# Replacements in a nanobody against poly(3-hydroxybutyrate) depolymerase

Target, poly(3-hydroxybutyrate) depolymerase: MSNIDIHAYHKLSHEEALNAADELSVDLADKFGINYGWEDEVIHFERPGVNGQIEVKDSELRIKANLGFMLMMLKQPIEQEIVRYLREHFGCEFEQV

Starting nanobody binder, numbered sequentially along the chain: QVQLQESGGGLVQAGGSLRLSCAASGSARKLHSVDWDRQAPGKQRELVATIFPGFFDLYADSVKGRFTISRDNAKNTVYLQMNSLKPEDTAVYYCNAIVRISRGRYEWYWGQGTQVTVSS

Folding the sequences together gives this model.
């Protein structure tokens, strides 16, 4: 089973970071047909074969997702879109592991 | 209730072509993204091709260069053009689609399947 775990580091205010998470969620929903909703300061998102969350922290957004076997082709496109969107629109930096 | 209707399956000789169609019925809602899966007897279901709205297409390695996925938004229909067919392509082909219900709300629907049989 595939696994996405991205740490997006930011220098945004807390309010701006919440907005960044919401705007990322809208982008993913529009491109991949993913439902999402807030619970406290965590976004939960899902579609058949994909579920995950975005946790909004003081200096990072942490995006975690699990993909079902049949949707392994989506892992890289989803990861690339998360990184592209957050880097381009919010100036986030990413840790090389 | 939205239902997906596959069509275009059948019997064809190796090297031949078929075009599968996947159309939504029971609603005028636009298909957001569509997957084509297939399942051969005794084998696991596998993803064959995916089309996303205004984004890109994905293909399984086993069909790259032979299959092309496309959509006609006016007919709310997605097609799978299958060329250079091989006996190994014999399977029931399913379309699965995401439909946008409203902003931020999507639902996933499965088709009933259409049989493709490729004879040698």
């Amino acid at each position: 089973m595939s696994n996405i775990d991205i740490h997006a580091y930011h220098k945004l205010s807390h309010e701006e970071a919440l907005n960044a998470a919401d705007e990322l969620s809208v982008d993913l929903a529009d491109k991949f047909g993913i439902n999402y909703g807030w619970e406290d300061e965590v976004i939960h998102f899902e579609r058949p074969g994909v579920n995950g969350q975005i946790e909004v922290k003081d200096s990072e957004l942490r995006i975690k997702a699990n993909l079902g076997f049949m949707l392994m082709m989506l892992k890289q496109p989803i990861e690339q879109e998360i990184v592209r969107y957050l880097r381009e629109h919010f100036g986030c930096e990413f840790e090389q592991v | 209730q939205v239902q997906l209707q596959e069509s275009g399956g059948g019997l064809v000789q190796a090297g031949g072509s078929l075009r599968l169609s996947c159309a939504a019925s029971g609603s005028a809602r636009k298909l957001h993204s569509v997957d084509w899966d297939r399942q051969a007897p005794g084998k696991q279901r596998e993803l064959v091709a995916t089309i996303f709205p205004g984004f890109f297409d994905l293909y399984a390695d086993s069909v790259k260069g032979r299959f092309t996925i496309s959509r006609d938004n006016a007919k709310n229909t997605v097609y799978l053009q299958m060329n250079s067919l091989k006996p190994e392509d014999t399977a029931v082909y399913y379309c699965n689609a995401i439909v946008r219900i409203s902003r931020g709300r999507y639902e996933w629907y499965w088709g009933q399947g259409t049989q493709v049989t490729v004879s040698s």

All structures and effects on binding came from computational prediction, and none was measured.

## The binder loops around target A29 to Y36

The D35A/G104D mutant was predicted to bind about as well as the starting design, which remained the current lead. Binder D35 in CDR1 had only grazed target R47, and binder G104 in CDR3 lay at the margin of target N35 and Y36. The mutant could not be placed reliably, leaving its contacts unknown.

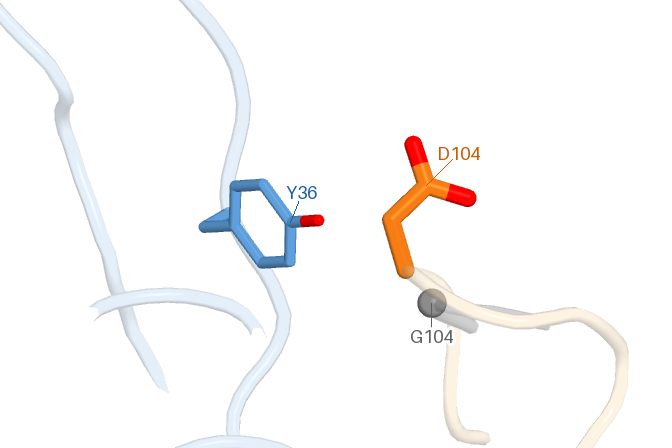
Binder G104D beside target Y36, with the old side chain gray, the new one orange and target residues blue. Here and below, any dashes link polar atoms that lie close in one sampled model; some don't hold up in repeat predictions, and the text doesn't count them.

G104P/Y106F left predicted affinity essentially unchanged and was not kept. The proline packed against target Y36. Binder Y106 had hydrogen-bonded to target D30 and the backbone of A29, bonds that phenylalanine cannot make without a hydroxyl. F106 still lay against target A29 and G33, added I34 and retained the backbone hydrogen bond to N35, while binder R100 formed a salt bridge with target D30.

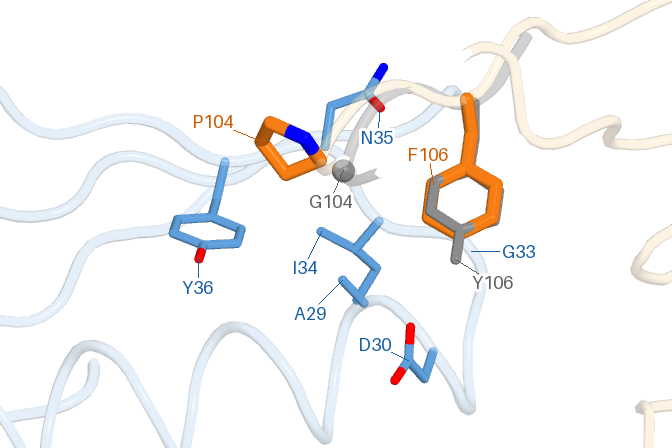
Binder Y106F and G104P with target A29, D30, G33, I34, N35 and Y36.

Y106F alone also made no appreciable difference to the modelled interaction. The same exchange recurred: the hydroxyl's bonds disappeared, the ring reached target I34, and binder R100 paired with target D30. The hydroxyl therefore seemed dispensable here, perhaps because the salt bridge compensated for it.

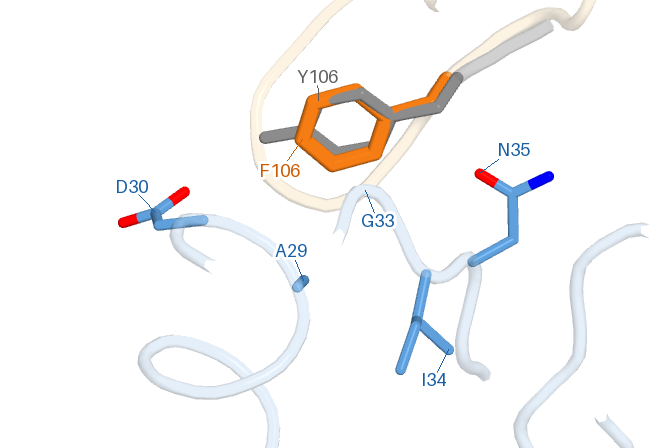
Binder Y106F with target A29, D30, G33, I34 and N35.

T50Y/Y106R was predicted to bind worse than the current lead. It put a bulky ring at binder position 50 in CDR2, where threonine had just brushed target M73, and a flexible, charged chain in place of the ring on target A29 and G33. No dependable pose emerged, and either replacement could have been responsible.

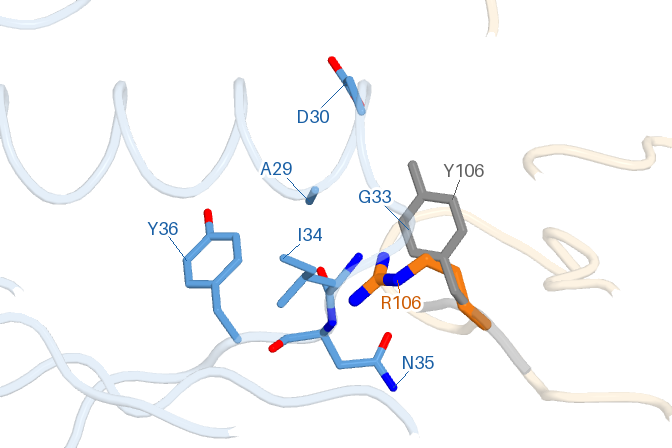
Binder Y106R, laid onto the earlier design's pose, with target A29, D30 and G33 to Y36.

With P53F/R105H, predicted affinity stayed level and the lead was retained. Binder P53 had been in slight contact with target D30 and K31, and the phenylalanine found no consistent partner. Binder H105 skimmed target N35 as the arginine had. Binder F56 gained packing on target F32, without evident benefit.

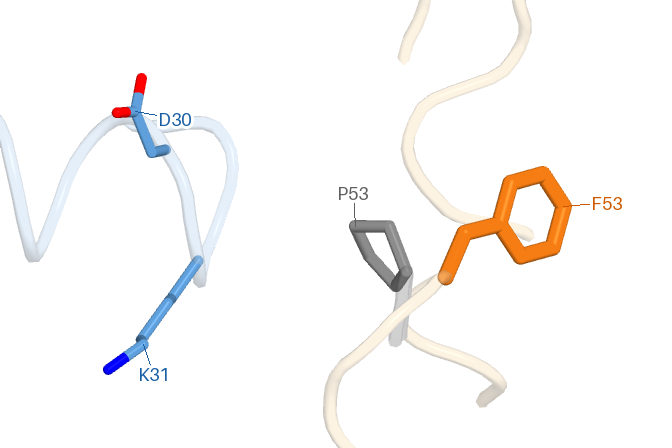
Binder P53F near target D30 and K31.

## CDR2, CDR3 and the nonpolar contacts

The modelled interaction got weaker with F52W/I98L. Binder F52 in CDR2 had rested on target F32 and L74, a nonpolar patch spanning two helices, and binder I98 in CDR3 on target G33. The larger indole may have fitted that patch poorly, but the pose was uncertain and the pair did not separate the two effects.

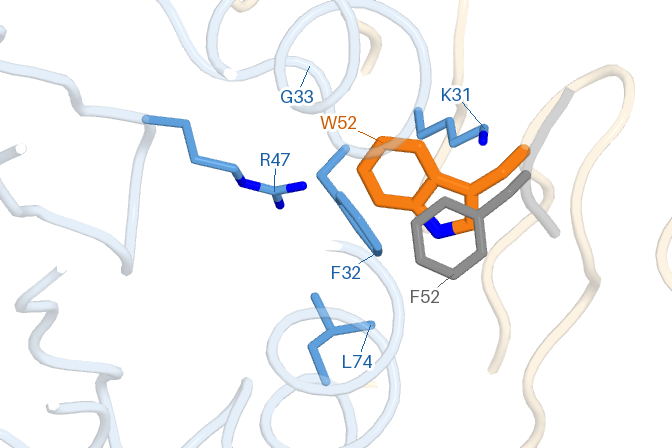
Binder F52W with target K31, F32, G33, R47 and L74.

S33D/L58P was likewise expected to be a weaker binder, and its placement was unresolved. Binder S33 in CDR1 had no stable partner, whereas binder L58 in CDR2 had packed against target M73 and P77. Proline may have distorted the binder's backbone, or the added negative charge may have been unfavorable.

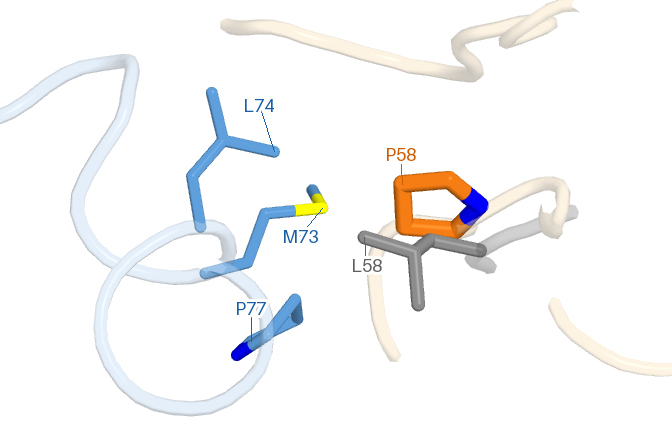
Binder L58P with target M73, L74 and P77.

I98L alone was predicted to bind about as well as the current lead and was not adopted. Leucine covered target G33 as isoleucine had. Binder H32, L58 and Y106 gained packing on target D30, L74 and N35, respectively, while framework residues D37, R45 and L47 lost theirs on target M70 or M73. This neutral result pointed to F52W as the likelier cause of the loss with F52W/I98L.

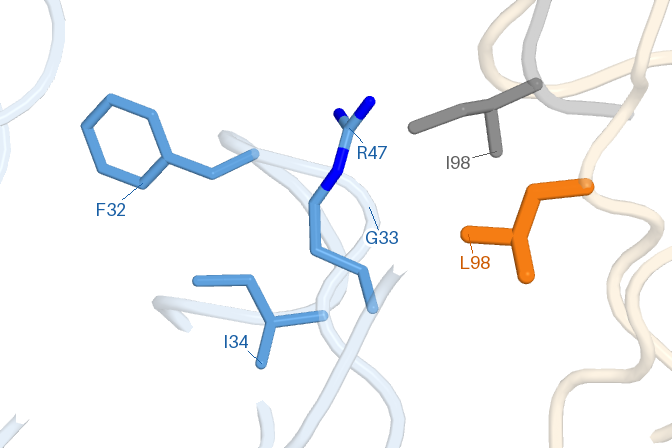
Binder I98L with target F32, G33, I34 and R47.

Predicted affinity fell with D35Y/W108K. Binder W108 in CDR3 had packed on target P48, and binder D35 lay near target R47. Removing an acid and adding a lysine near that arginine might have been electrostatically costly, although no trustworthy pose was available to support this.

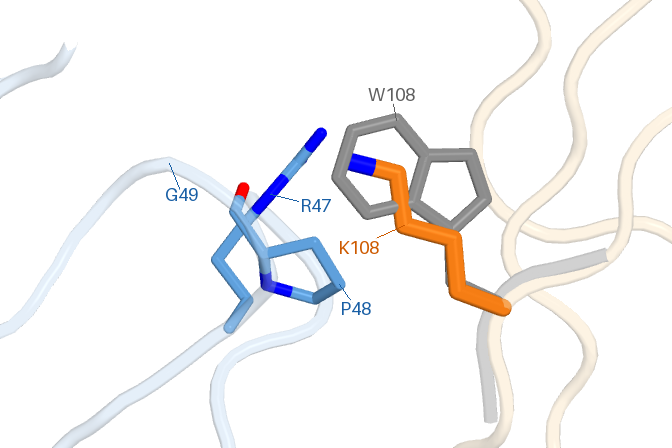
Binder W108K, laid onto the earlier design's pose, with target R47, P48 and G49.

L58A/Y106S left predicted affinity about the same, so the starting design remained the lead. Binder A58 lost target P77 and hardly reached M73. Binder S106 kept only the packing on target G33 and the backbone hydrogen bond to N35. Binder D37 left target M70, but binder H32, F52 and F56 gained contacts with target D30, K31 and F32, respectively, possibly offsetting the loss of two large side chains.

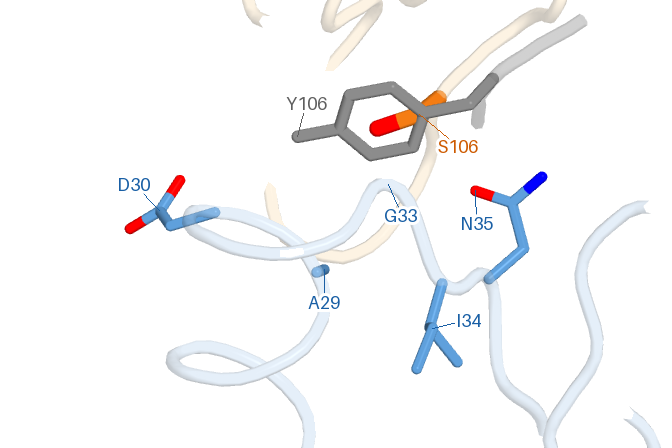
Binder Y106S with target A29, D30, G33, I34 and N35.

## The target surface around D30 and G33

H32L/I98F was expected to be a much stronger binder and became the current lead. Where isoleucine had packed only on target G33, binder F98 spread across A29, G33, I34 and N35. Glycine leaves the backbone exposed, which plausibly suited a flat ring. In CDR1, binder L32 gave up the histidine's hydrogen bond to the target D30 backbone and only grazed A29 and D30.

The pose also shifted. Binder R100 formed a salt bridge with target D30 and binder L58 reached target L74, while the framework contacts of D37, R45 and L47 with target M70 or M73 were lost. The ring's broader packing was a plausible source of the gain, but neither replacement was tested alone.

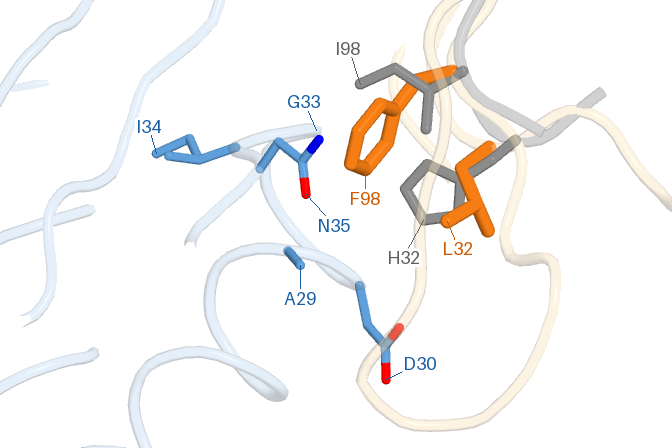
Binder I98F and H32L, with the old binder laid onto the new pose, beside target A29, D30, G33, I34 and N35.

On this new lead, P53S/Y106L lowered predicted affinity sharply and gave no reliable pose. Binder Y106 had packed on target A29 and hydrogen-bonded to D30 and, through its backbone, to N35. Leucine lacks both ring and hydroxyl, while serine at binder position 53 may have loosened CDR2. Since the starting design had tolerated other residues at both positions, the cause remained unclear.

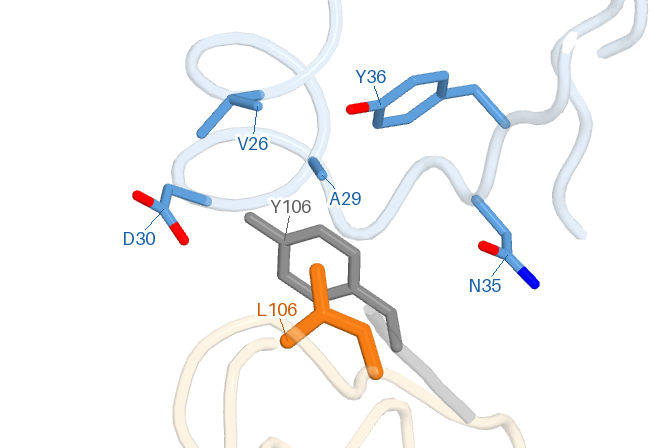
Binder Y106L with target V26, A29, D30, N35 and Y36.

F98R/Y106S was also predicted to bind far worse. It removed both CDR3 rings lying on target A29 and its neighbors, and the complex could not be modelled with confidence. Y106S had been tolerated earlier, which cast suspicion on placing a charge at binder position 98, but that tolerance was seen in a different pose.

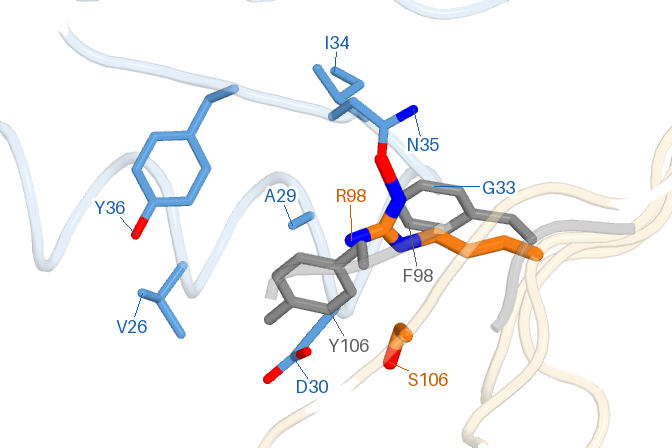
Binder F98R and Y106S with target V26, A29, D30 and G33 to Y36.

The single replacement L32S weakened the modelled interaction and was dropped. Serine restored a hydrogen bond to the target D30 backbone, and binder W108 gained one to the backbone of target G33. These contacts did not explain the loss. Leucine may have helped shape the binder's loops despite its slight contact with the target.

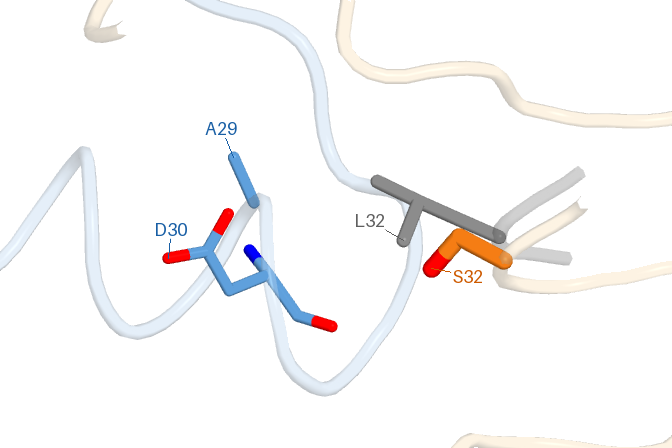
Binder L32S beside target A29 and D30.

## Contacts near target V26, P48 and M70

Predicted affinity rose with L58V/R103Y, and both replacements were carried forward. Binder V58 packed on the target loop residues M70 and L71, whereas leucine had contacted M73 and L74. In CDR3, binder R103 had only skirted target D22, E23 and V26, forming no salt bridge despite the nearby acids, but Y103 packed on V26. Binder F52 gained contact with target R47 as W108 lost it, and binder Y106 lost its backbone bond to target N35. Better nonpolar packing at either replaced position could have accounted for the gain.

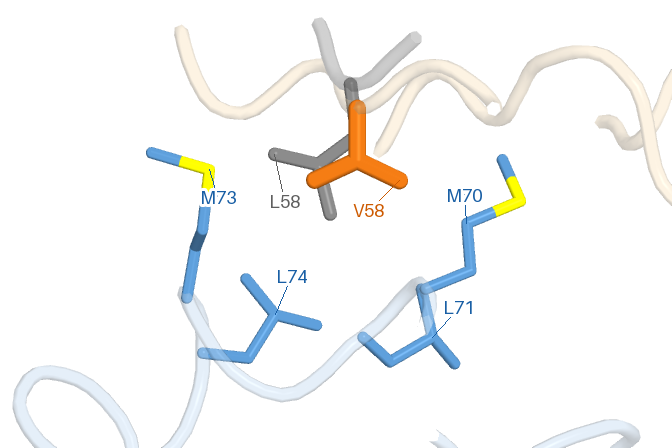
Binder L58V with target M70, L71, M73 and L74.

W108R was predicted to bind better still and became the current lead. Arginine preserved the packing on target P48 and added a hydrogen bond to the G33 backbone. Binder L47 gained contact with target L71, and binder F55 with target F32 and L74, while binder F52 and P53 lost target R47 and K31, respectively. The gains apparently outweighed the positive charge now close to target R47. Binder D35, absent from the earlier lysine mutant, formed a salt bridge with that arginine and may have eased the repulsion.

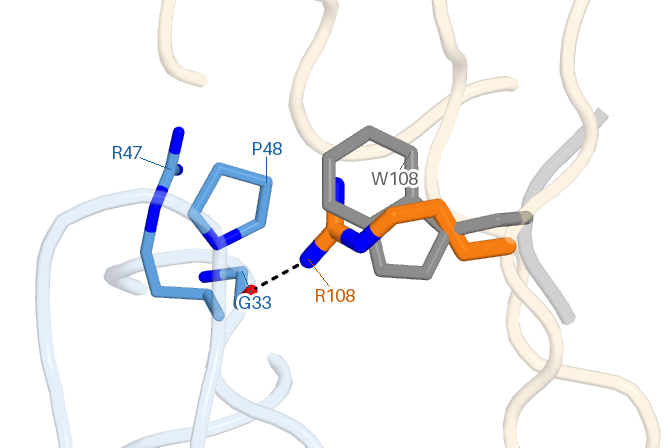
Binder W108R with target G33, R47 and P48.

With T50Q/Y103V, predicted affinity was far lower. Binder T50 had lightly touched target R47 and M70, and glutamine may have crowded that space. Valine at binder position 103 may have been too short to reach target V26. The uncertain pose left both explanations open.

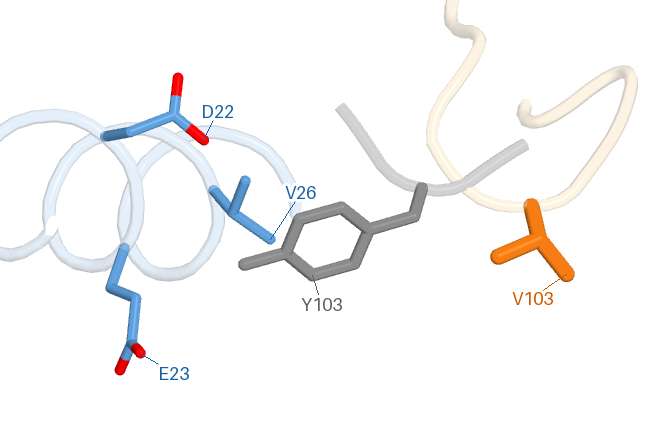
Binder Y103V, laid onto the earlier design's pose, with target D22, E23 and V26.

P53R/Y103V was also expected to be a much weaker binder and had no well-defined pose. Sharing Y103V with the previous mutant, it suggested that the ring on target V26 mattered. However, it also placed an arginine near target K31, a possible separate penalty.

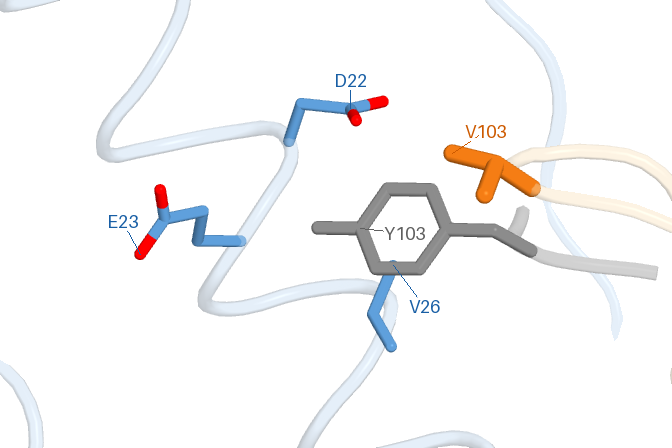
Binder Y103V with target D22, E23 and V26.

The modelled interaction got much weaker with P53Q/F98L, which could not be positioned reliably. Leucine probably could not match the binder F98 ring's coverage of target A29, G33, I34 and N35, having packed only on G33 in the earlier I98L mutant. Loss of binder P53, at the edge of target D30 and K31, may also have contributed.

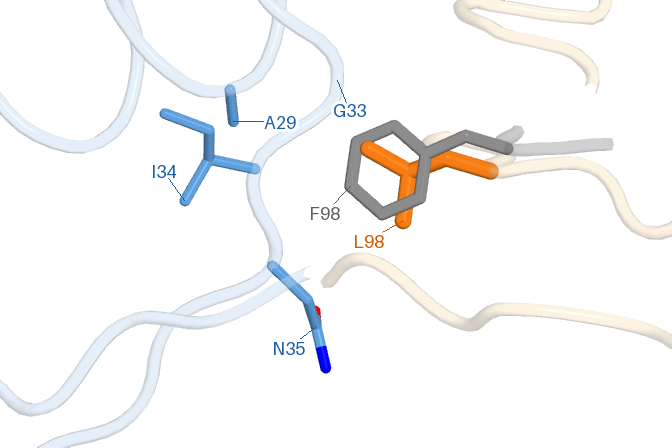
Binder F98L with target A29, G33, I34 and N35.

## What the target wants from a binder

The best design, H32L/L58V/I98F/R103Y/W108R, had a confidently modelled interface and was predicted to bind far better than the start.

Final sequence: QVQLQESGGGLVQAGGSLRLSCAASGSARKLLSVDWDRQAPGKQRELVATIFPGFFDVYADSVKGRFTISRDNAKNTVYLQMNSLKPEDTAVYYCNAFVRISYGRYERYWGQGTQVTVSS

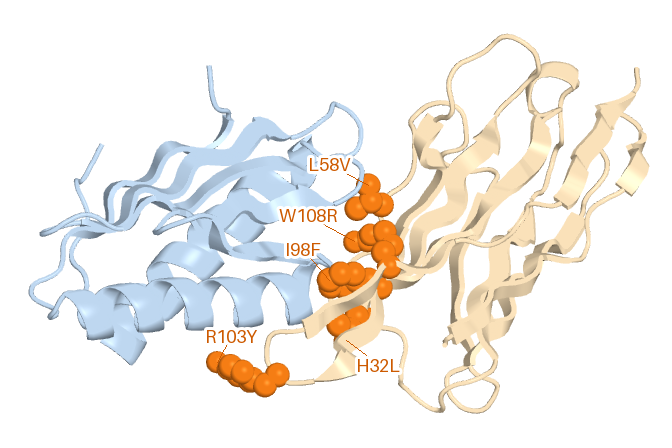
The final complex, with the target pale blue, the binder pale orange and side chains that differ from the start as orange spheres.

The predictions favored aromatic CDR3 residues along the target's V26 to Y36 stretch: F98 over the exposed G33 region, Y103 on V26, and Y106 against A29, D30 and Y36, with hydrogen bonds to D30 and the V26 backbone. Support for F98 and Y103 came from paired replacements, and position 106 was permissive in the starting pose.

Nonpolar side chains carried the neighboring patch. Binder F52, F55 and F56 together covered target F32, M73, L74 and P77, while binder L47 and V58 met target M70 and L71. Binder R100 and D35 paired with target D30 and R47, respectively. At binder position 108, the models preferred arginine to tryptophan, where it bonded to the target G33 backbone and joined framework W110 on target P48. At position 32 they preferred leucine to serine, despite serine's hydrogen bond.

The predictions argued against giving up the rings at binder positions 98 and 103. They also disfavored mutants that enlarged T50 or F52, put proline at 58, or replaced P53 with a polar residue, although each of those replacements came with another and none was shown to be harmful alone.